# Shaping a minibinder against a bacterial DUF1653 protein

A methionine, flanked by an arginine and an aspartate, offers an oily side chain on a charged loop of our target, a bacterial DUF1653 domain-containing protein. We approach it with a 94-residue minibinder. Every structure and outcome here is a computed prediction, and nothing has been measured.

The target sequence: MEWISFFGPRRPINGQKVYYFGEAIGVWRGRYEIHHEDLVCEHILICEENPGIVDRMDAPWWQPYEGQPKPQRPETDYPKDYPNS

The starting binder: GISLEEAAEIIKNILKNYGYSDKTIKKVIKAIKKIDGKRPKLNEDQLVFYVNFNLEFMPKDVTEEQVAKAMVKLIEIFKERVKEKEERELKKLQ

Modelled complex:
Amino acid sequence: MEWISFFGPRRPINGQKVYYFGEAIGVWRGRYEIHHEDLVCEHILICEENPGIVDRMDAPWWQPYEGQPKPQRPETDYPKDYPNS
Amino acid sequence: GISLEEAAEIIKNILKNYGYSDKTIKKVIKAIKKIDGKRPKLNEDQLVFYVNFNLEFMPKDVTEEQVAKAMVKLIEIFKERVKEKEERELKKLQ
Repeated sequence: MEWISFFGPRRPINGQKVYYFGEAIGVWRGRYEIHHEDLVCEHILICEENPGIVDRMDAPWWQPYEGQPKPQRPETDYPKDYPNS
Repeated sequence: GISLEEAAEIIKNILKNYGYSDKTIKKVIKAIKKIDGKRPKLNEDQLVFYVNFNLEFMPKDVTEEQVAKAMVKLIEIFKERVKEKEERELKKLQ
């Protein structure tokens, strides 16, 4: 399965189950959610393998979870369109 | 990074592209200029991404003041995210 940039035009839908690559933790199975606070929204990745782990707005890669085994990590840590700091 | 003045200009242009009125844009810019910050650590590409992302989900019946508060809050959240990332990187070095 191809890894998809979180910063590109194709994004998960609210509530979608995904594999994602988080900078701090590696490849995880989780759920993508759009959370609103007042008029501001963030995308949140909730790790199903370890519920205490939450990534916010800076996970670089994802793919749909459709029951397949955990994939190999992406070839690079960051997609080409990852925002520079 | 970019300054608050540069961030304000970027947000102004994005709001214009979404069709926000000049009155709303002026209120947003005034509110951003009141943000306390000597040298905010803002990344231009990240700011552009998150402002556009938030505007996709903005309700259509918001007031000028509500839009201004939302843009200020985005900048404050962004500053907080940068600070959190710096703290994690420091801990990895220990």

The binder initially meets the target through its third and fourth helices and the loop between them. Each step alters the working design, the best so far, and is compared with it.

## 1. E56->Q

E56, on the binder's third helix, forms a salt bridge with the target's R11. What happens when E56->Q removes its charge?

The replacement is predicted to be tolerated, with no clear gain, so E56 stays. Glutamine only brushes R11, while binder F53 picks up target H43. The salt bridge appears dispensable.

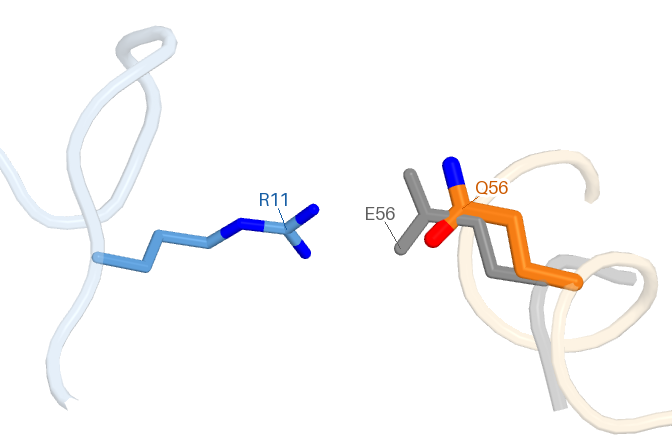
E56->Q near target R11, with the old side chain in gray, the new one in orange and the target's residues in blue. Throughout, dashed lines are the polar contacts of just the one model drawn; the text follows the consensus of the predictions, so the two can differ.

## 2. N43->I

Binder N43, also on the third helix, just grazes the target's S85. How does the hydrophobic replacement N43->I fare?

It outperforms asparagine in silico and enters the working design. I43 lightly touches target M57. Binder F53 gains target H43, binder A70 reaches target L39, and binder K85 pairs with target D58, although binder N54 leaves target V40. These scattered changes suggest that the binder settles differently as a whole.

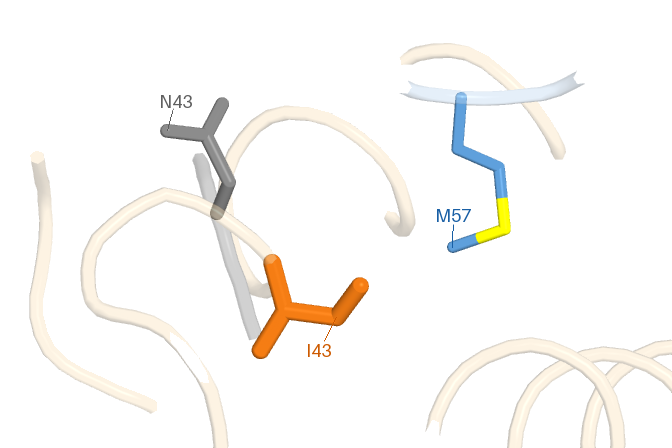
N43->I beside target M57, with the old binder laid onto the new pose.

## 3. F53->L

The ring of binder F53, in the third helix, rests against target C41 and H43. Can the smaller side chain of F53->L do its job?

The modelled interface deteriorates, and F53 stays. Leucine keeps H43 but loses C41, while binder F57 also meets H43. In this setting, leucine probably covers the target's strand less well.

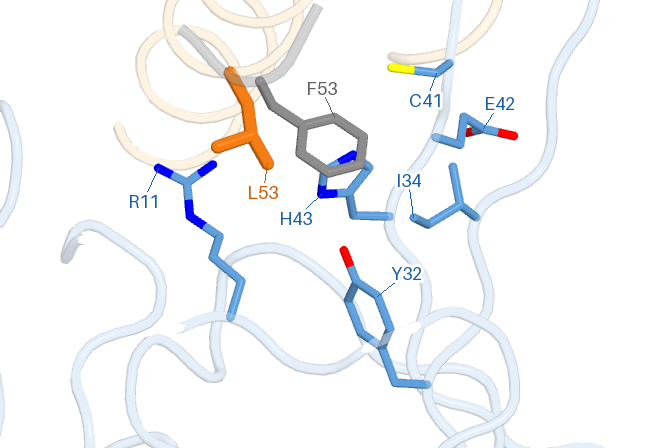
F53->L among target R11, Y32, I34, C41, E42 and H43.

## 4. F78->L

F78, on the binder's fourth helix, has no lasting contact with the target. Does F78->L make a difference?

The predicted effect is negative, so phenylalanine remains. Leucine makes no stable contact either, but binder Q46 loses its hydrogen bond to the target's M57 backbone, and binder A70 leaves target L39. The ring may help position the helices.

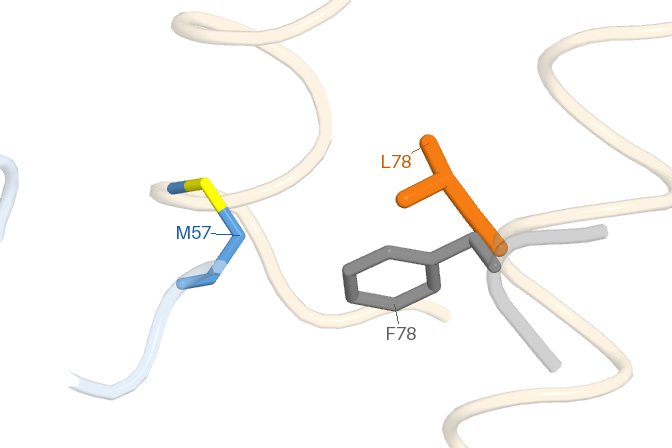
F78->L near target M57.

## 5. R88->V

Further along that helix, binder R88 has only slight contact with target D58. What comes of shortening and neutralizing it with R88->V?

The variant performs about equally in silico and is not adopted. Valine does not engage the target, while binder Y50 gains a hydrogen bond to target E42. The arginine apparently contributes little here.

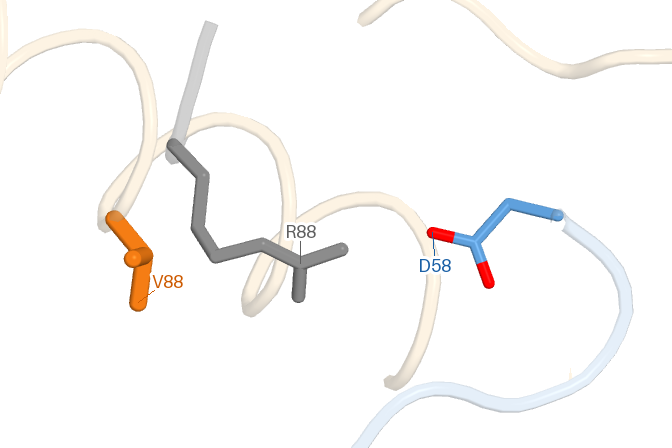
R88->V near target D58.

## 6. V62->P

V62, in the loop between the binder's third and fourth helices, lies against target L39. How does the loop respond to V62->P?

Proline is predicted to be severely damaging, and valine stays. The variant cannot be placed reliably on the target, so its contacts are unknown. Proline restricts the backbone and lacks an amide hydrogen, which may distort the loop around L39.

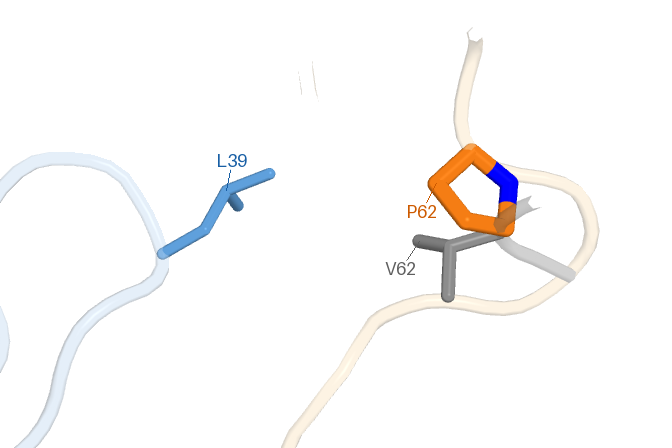
V62->P beside target L39.

## 7. Q46->F

Binder Q46, on the third helix, touches target M57 and hydrogen-bonds to its backbone. What follows when Q46->F trades that bond for an aromatic ring?

The replacement is predicted to improve binding and is carried forward. F46 nestles against target F7, M57 and P60. Binder L42, Y50 and F53 gain target P60, H43 and E42, respectively. Binder Y50 leaves M57, and binder K73 loses its salt bridge to target E37. Covering this hydrophobic patch likely outweighs the lost polar interactions.

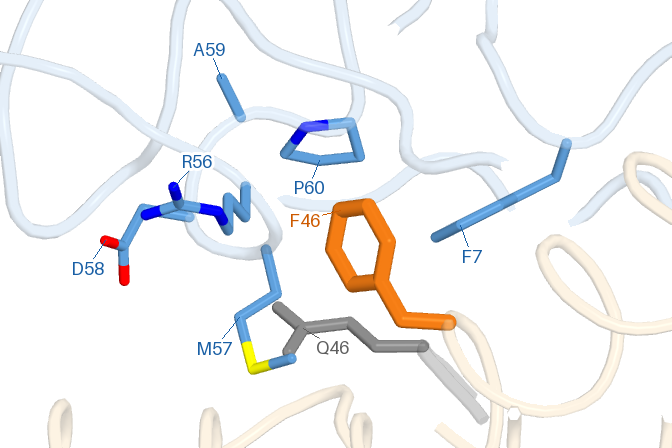
Q46->F among target F7, R56, M57, D58, A59 and P60.

## 8. Y50->H

One turn along, binder Y50 leans on target E42 and H43 and hydrogen-bonds to the backbones of H43 and R56. Is the smaller ring of Y50->H interchangeable with it?

Histidine underperforms in silico, so tyrosine is retained. H50 keeps the E42 and H43 interactions but loses the bond to R56. Binder F46 gains target A59, while binder F53 leaves E42 and binder F57 leaves target I34 and H36. The polar ring may unsettle neighboring packing, though no single lost contact is clearly responsible.

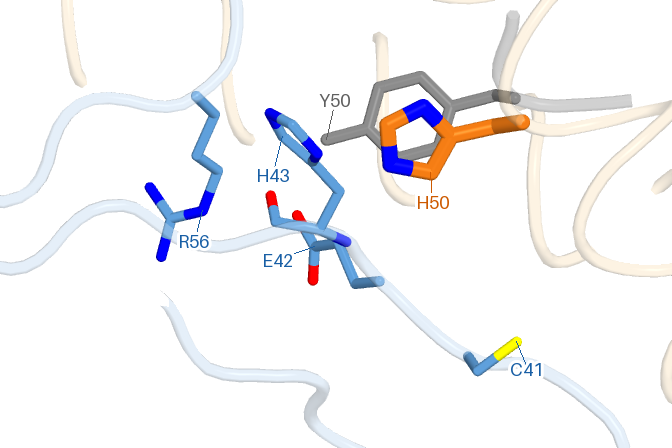
Y50->H beside target C41, E42, H43 and R56.

## 9. F53->L

With F46 in place, binder F53 touches target I34, C41, E42 and H43. How does F53->L fare in these surroundings?

This time the modelled interface improves, and L53 joins the working design. Leucine contacts target R11, C41 and H43. Binder R88 gains a salt bridge to target D58, and binder K92 hydrogen-bonds to the target's A24 backbone.

Only Q46->F separates this background from that of step 3. F46 may seat the helix so that leucine fits better, which shows how a replacement's value can depend on its neighbors.

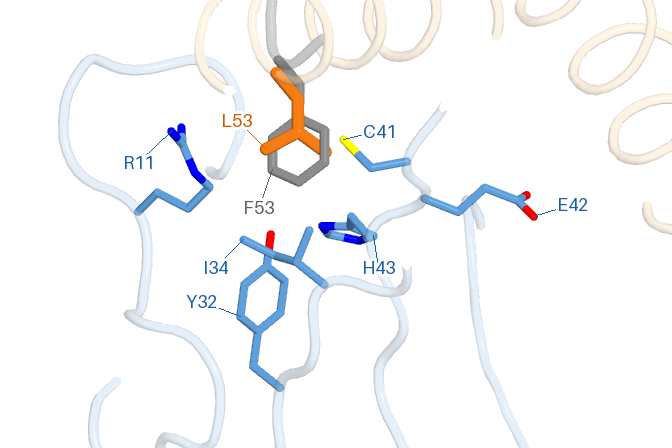
F53->L among target R11, Y32, I34, C41, E42 and H43.

## 10. L53->N

Binder L53 now sits against target R11, C41 and H43. What does L53->N, similar in size but polar, do there?

It is predicted to impair binding sharply, and leucine stays. No trustworthy arrangement of the complex emerges. A plausible reason is that this position needs a hydrophobic side chain, since burying an amide without hydrogen-bond partners is costly.

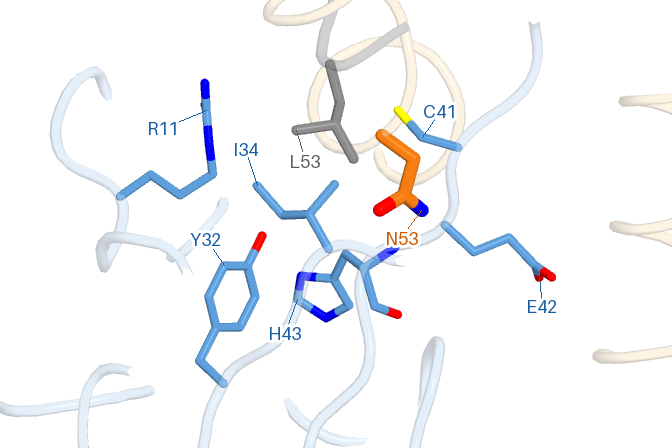
L53->N near target R11, Y32, I34, C41, E42 and H43, with the variant laid onto the earlier design's pose.

## 11. V82->I

V82, on the binder's fourth helix, presses against target M57. Does the extra carbon of V82->I matter?

The predicted effect is neutral, so V82 remains. Isoleucine only skims M57, while binder I43 moves against it. Binder K85 and K92 lose their hydrogen bonds to the target backbone, but binder E89 no longer sits near the like-charged target D58. These shifts may cancel out.

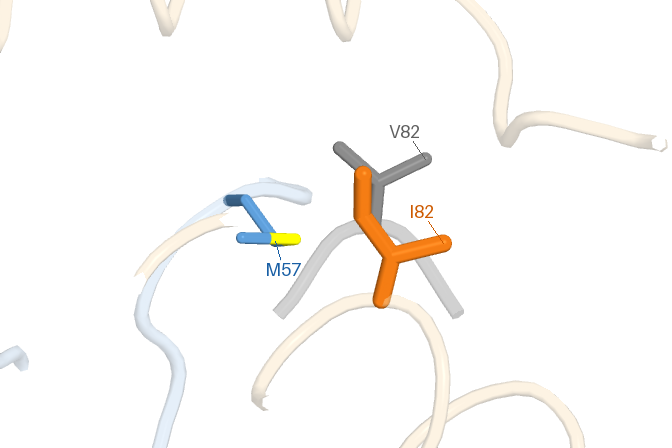
V82->I beside target M57.

## 12. G1->Y + K85->T

The backbone of binder G1, at the N-terminus, hydrogen-bonds to target D81. Binder K85, on the fourth helix, touches target M57 and D58, bonding to the former's backbone and forming a salt bridge with the latter. What is the result of G1->Y + K85->T?

The pair underperforms in silico and is dropped. Y1 lies against target Y78, and its backbone bonds to target Y82, while T85 scarcely reaches M57 or D58. Losing lysine's length and charge could explain the result, but the two effects cannot be separated.

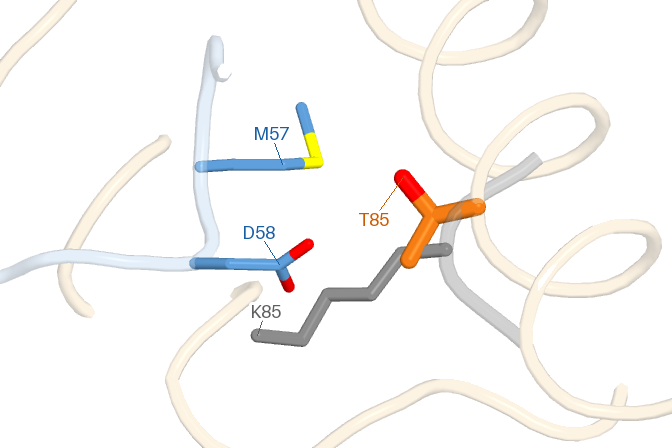
K85->T beside target M57 and D58.

## 13. I2->F + E6->K

Binder I2, in the N-terminal loop, grazes target Y82, while binder E6, on the first helix, has no regular target partner. How does I2->F + E6->K turn out?

The combination is predicted to be advantageous, and both replacements are kept. Neither new residue touches the target consistently. Binder L42 gains target D58, binder F46 gains target H43 and A59, and binder K85 loses its bond to the target's M57 backbone. The benefit seems indirect, and the contacts do not reveal which replacement supplies it.

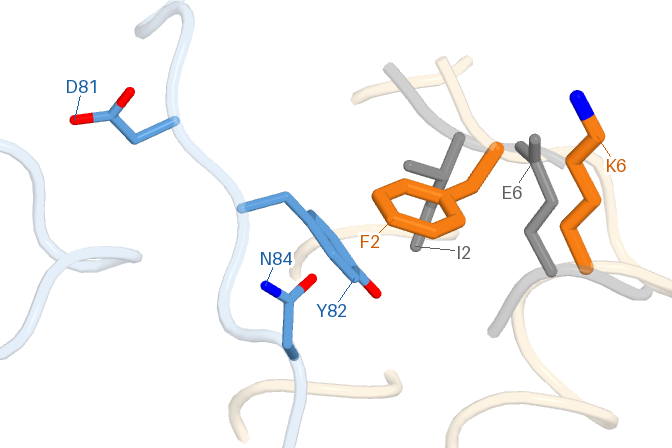
I2->F + E6->K near target D81, Y82 and N84.

## 14. F2->D + Y50->L

Binder F2 has no persistent target contact, whereas binder Y50 still touches target E42 and H43 and bonds to the H43 and R56 backbones. What does F2->D + Y50->L do?

The pair is predicted to be tolerated, without enough benefit to change the working design. D2 stays clear of the target, and L50 only brushes H43. Tyrosine's hydrogen bonds therefore look nonessential here, unless D2 offsets their loss. Histidine's poorer showing in step 8 may involve more than a missing bond.

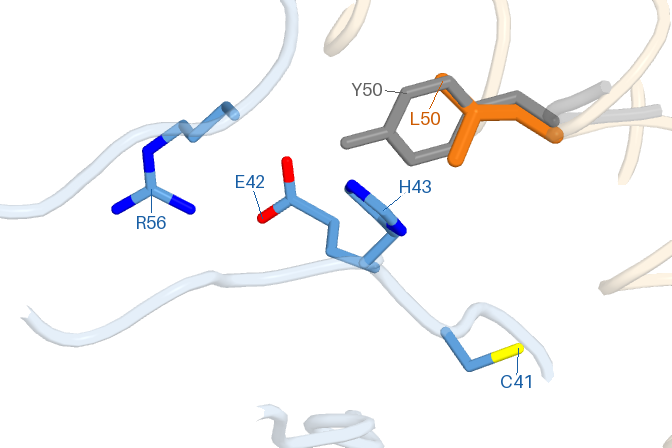
Y50->L near target C41, E42, H43 and R56.

## 15. F2->L + L42->F

Binder L42, on the third helix, contacts target F7, D58, P60 and Y78, while binder F2 remains unengaged. How does F2->L + L42->F compare?

The modelled interface deteriorates, and neither replacement is kept. L2 finds no stable partner. F42 retains F7, P60 and Y78 but loses D58, and binder F49 leaves target F7. The larger ring may crowd this patch, although position 2 could also contribute.

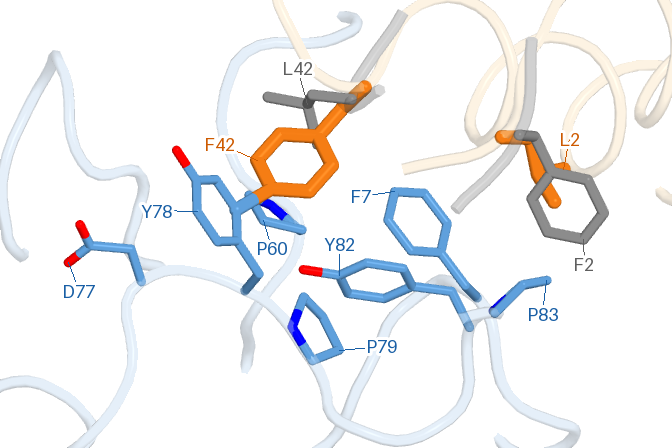
L42->F + F2->L near target F7, P60, D77, Y78, P79, Y82 and P83.

## 16. N54->D

Binder N54, on the third helix, touches target C41 and hydrogen-bonds to its backbone. What happens when N54->D adds a negative charge to nearly the same shape?

The replacement is predicted to impair binding, so N54 stays. Aspartate still bonds to the C41 backbone but rests against target V40. Binder L53 gains target I34, and binder F57 loses target H36. A partly buried charge may be costly along this stretch, which includes the target's acidic D38 and E42.

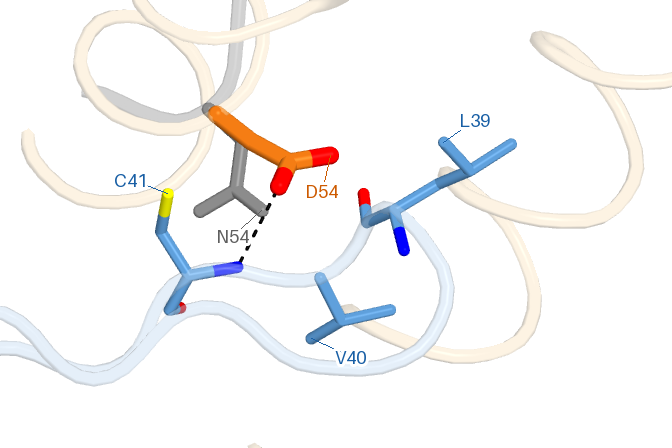
N54->D beside target L39, V40 and C41.

## 17. E44->Y

Binder E44 belongs to the third helix but makes no sustained contact with the target. What does the ring of E44->Y bring?

The modelled interface is about as good as before, and E44 remains. Tyrosine finds no partner either, probably because this position faces away from the target. Elsewhere, binder R88 loses its salt bridge to target D58.

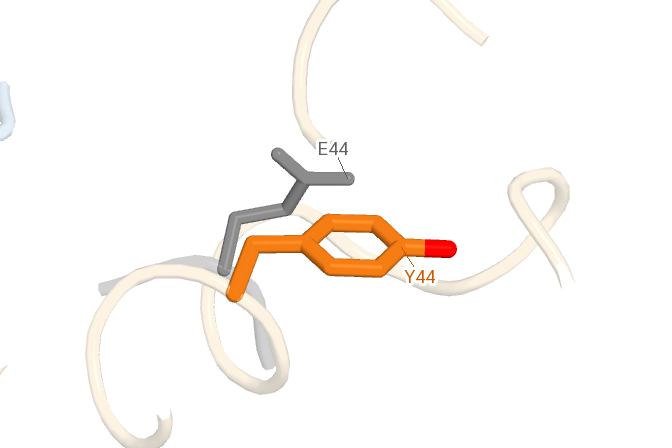
E44->Y, with no target residue close enough to be drawn.

## 18. K85->R

Binder K85 lies along target M57 and D58 and forms a salt bridge with D58. Does K85->R change the outcome?

Arginine roughly matches lysine in silico, so K85 stays. R85 preserves those interactions, while target D58 loses both its bridge to binder R88 and its unfavorable proximity to binder E89. Either long, positive side chain appears suitable.

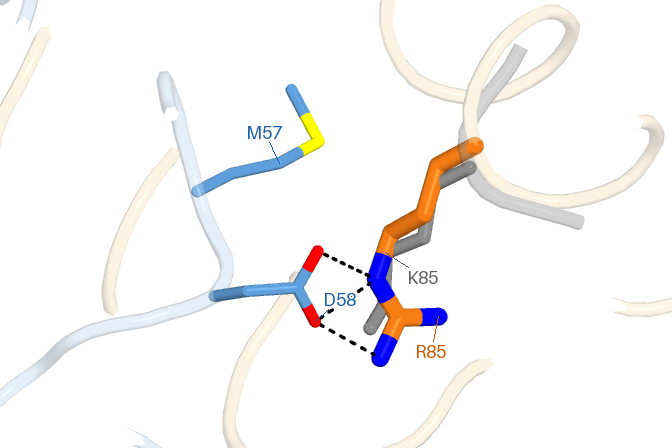
K85->R beside target M57 and D58.

## What the target wants

The best design comes from step 13 and carries I2->F + E6->K + N43->I + Q46->F + F53->L. It far outperforms the starting binder in silico, and its interface is predicted with confidence.

Its sequence: GFSLEKAAEIIKNILKNYGYSDKTIKKVIKAIKKIDGKRPKLIEDFLVFYVNLNLEFMPKDVTEEQVAKAMVKLIEIFKERVKEKEERELKKLQ

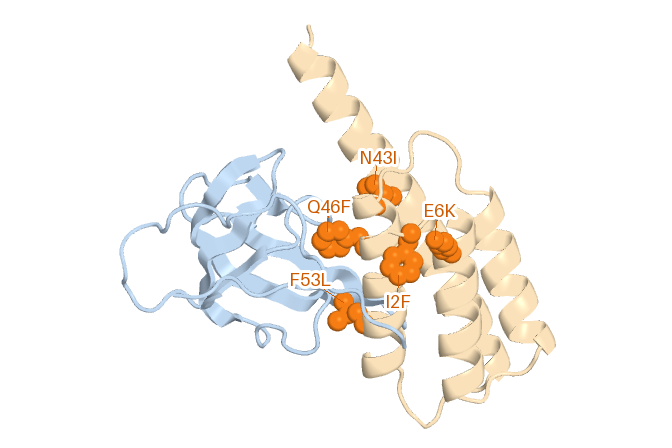
The final complex, with the target in pale blue, the binder in pale orange and side chains that differ from the start as orange spheres.

The predictions favor a largely hydrophobic face on the binder's third helix. An aromatic ring at position 46 covers target F7, M57 and P60, flanked by binder L42, I43 and F49. Position 53 needs a hydrophobic side chain against target C41 and H43, with leucine preferred once F46 is present. Neutral N54 bonds to the target's C41 backbone, and tyrosine suits position 50, although leucine was tolerated as part of a pair.

Binder M58, P59, V62 and A70 surround target L39. On the fourth helix, the predictions favor keeping F78, which ends up against target M57 along with binder V82. Binder R81 pairs with target E42, and either lysine or arginine at binder position 85 serves target D58. The charges of binder E44, E56 and R88 seem to matter less.

The predictions argue most strongly against proline at binder position 62 and asparagine at 53, and also against histidine at 50, aspartate at 54 and leucine at 78. Phenylalanine at 42 and threonine at 85 are suspect, but each was tried only alongside another replacement.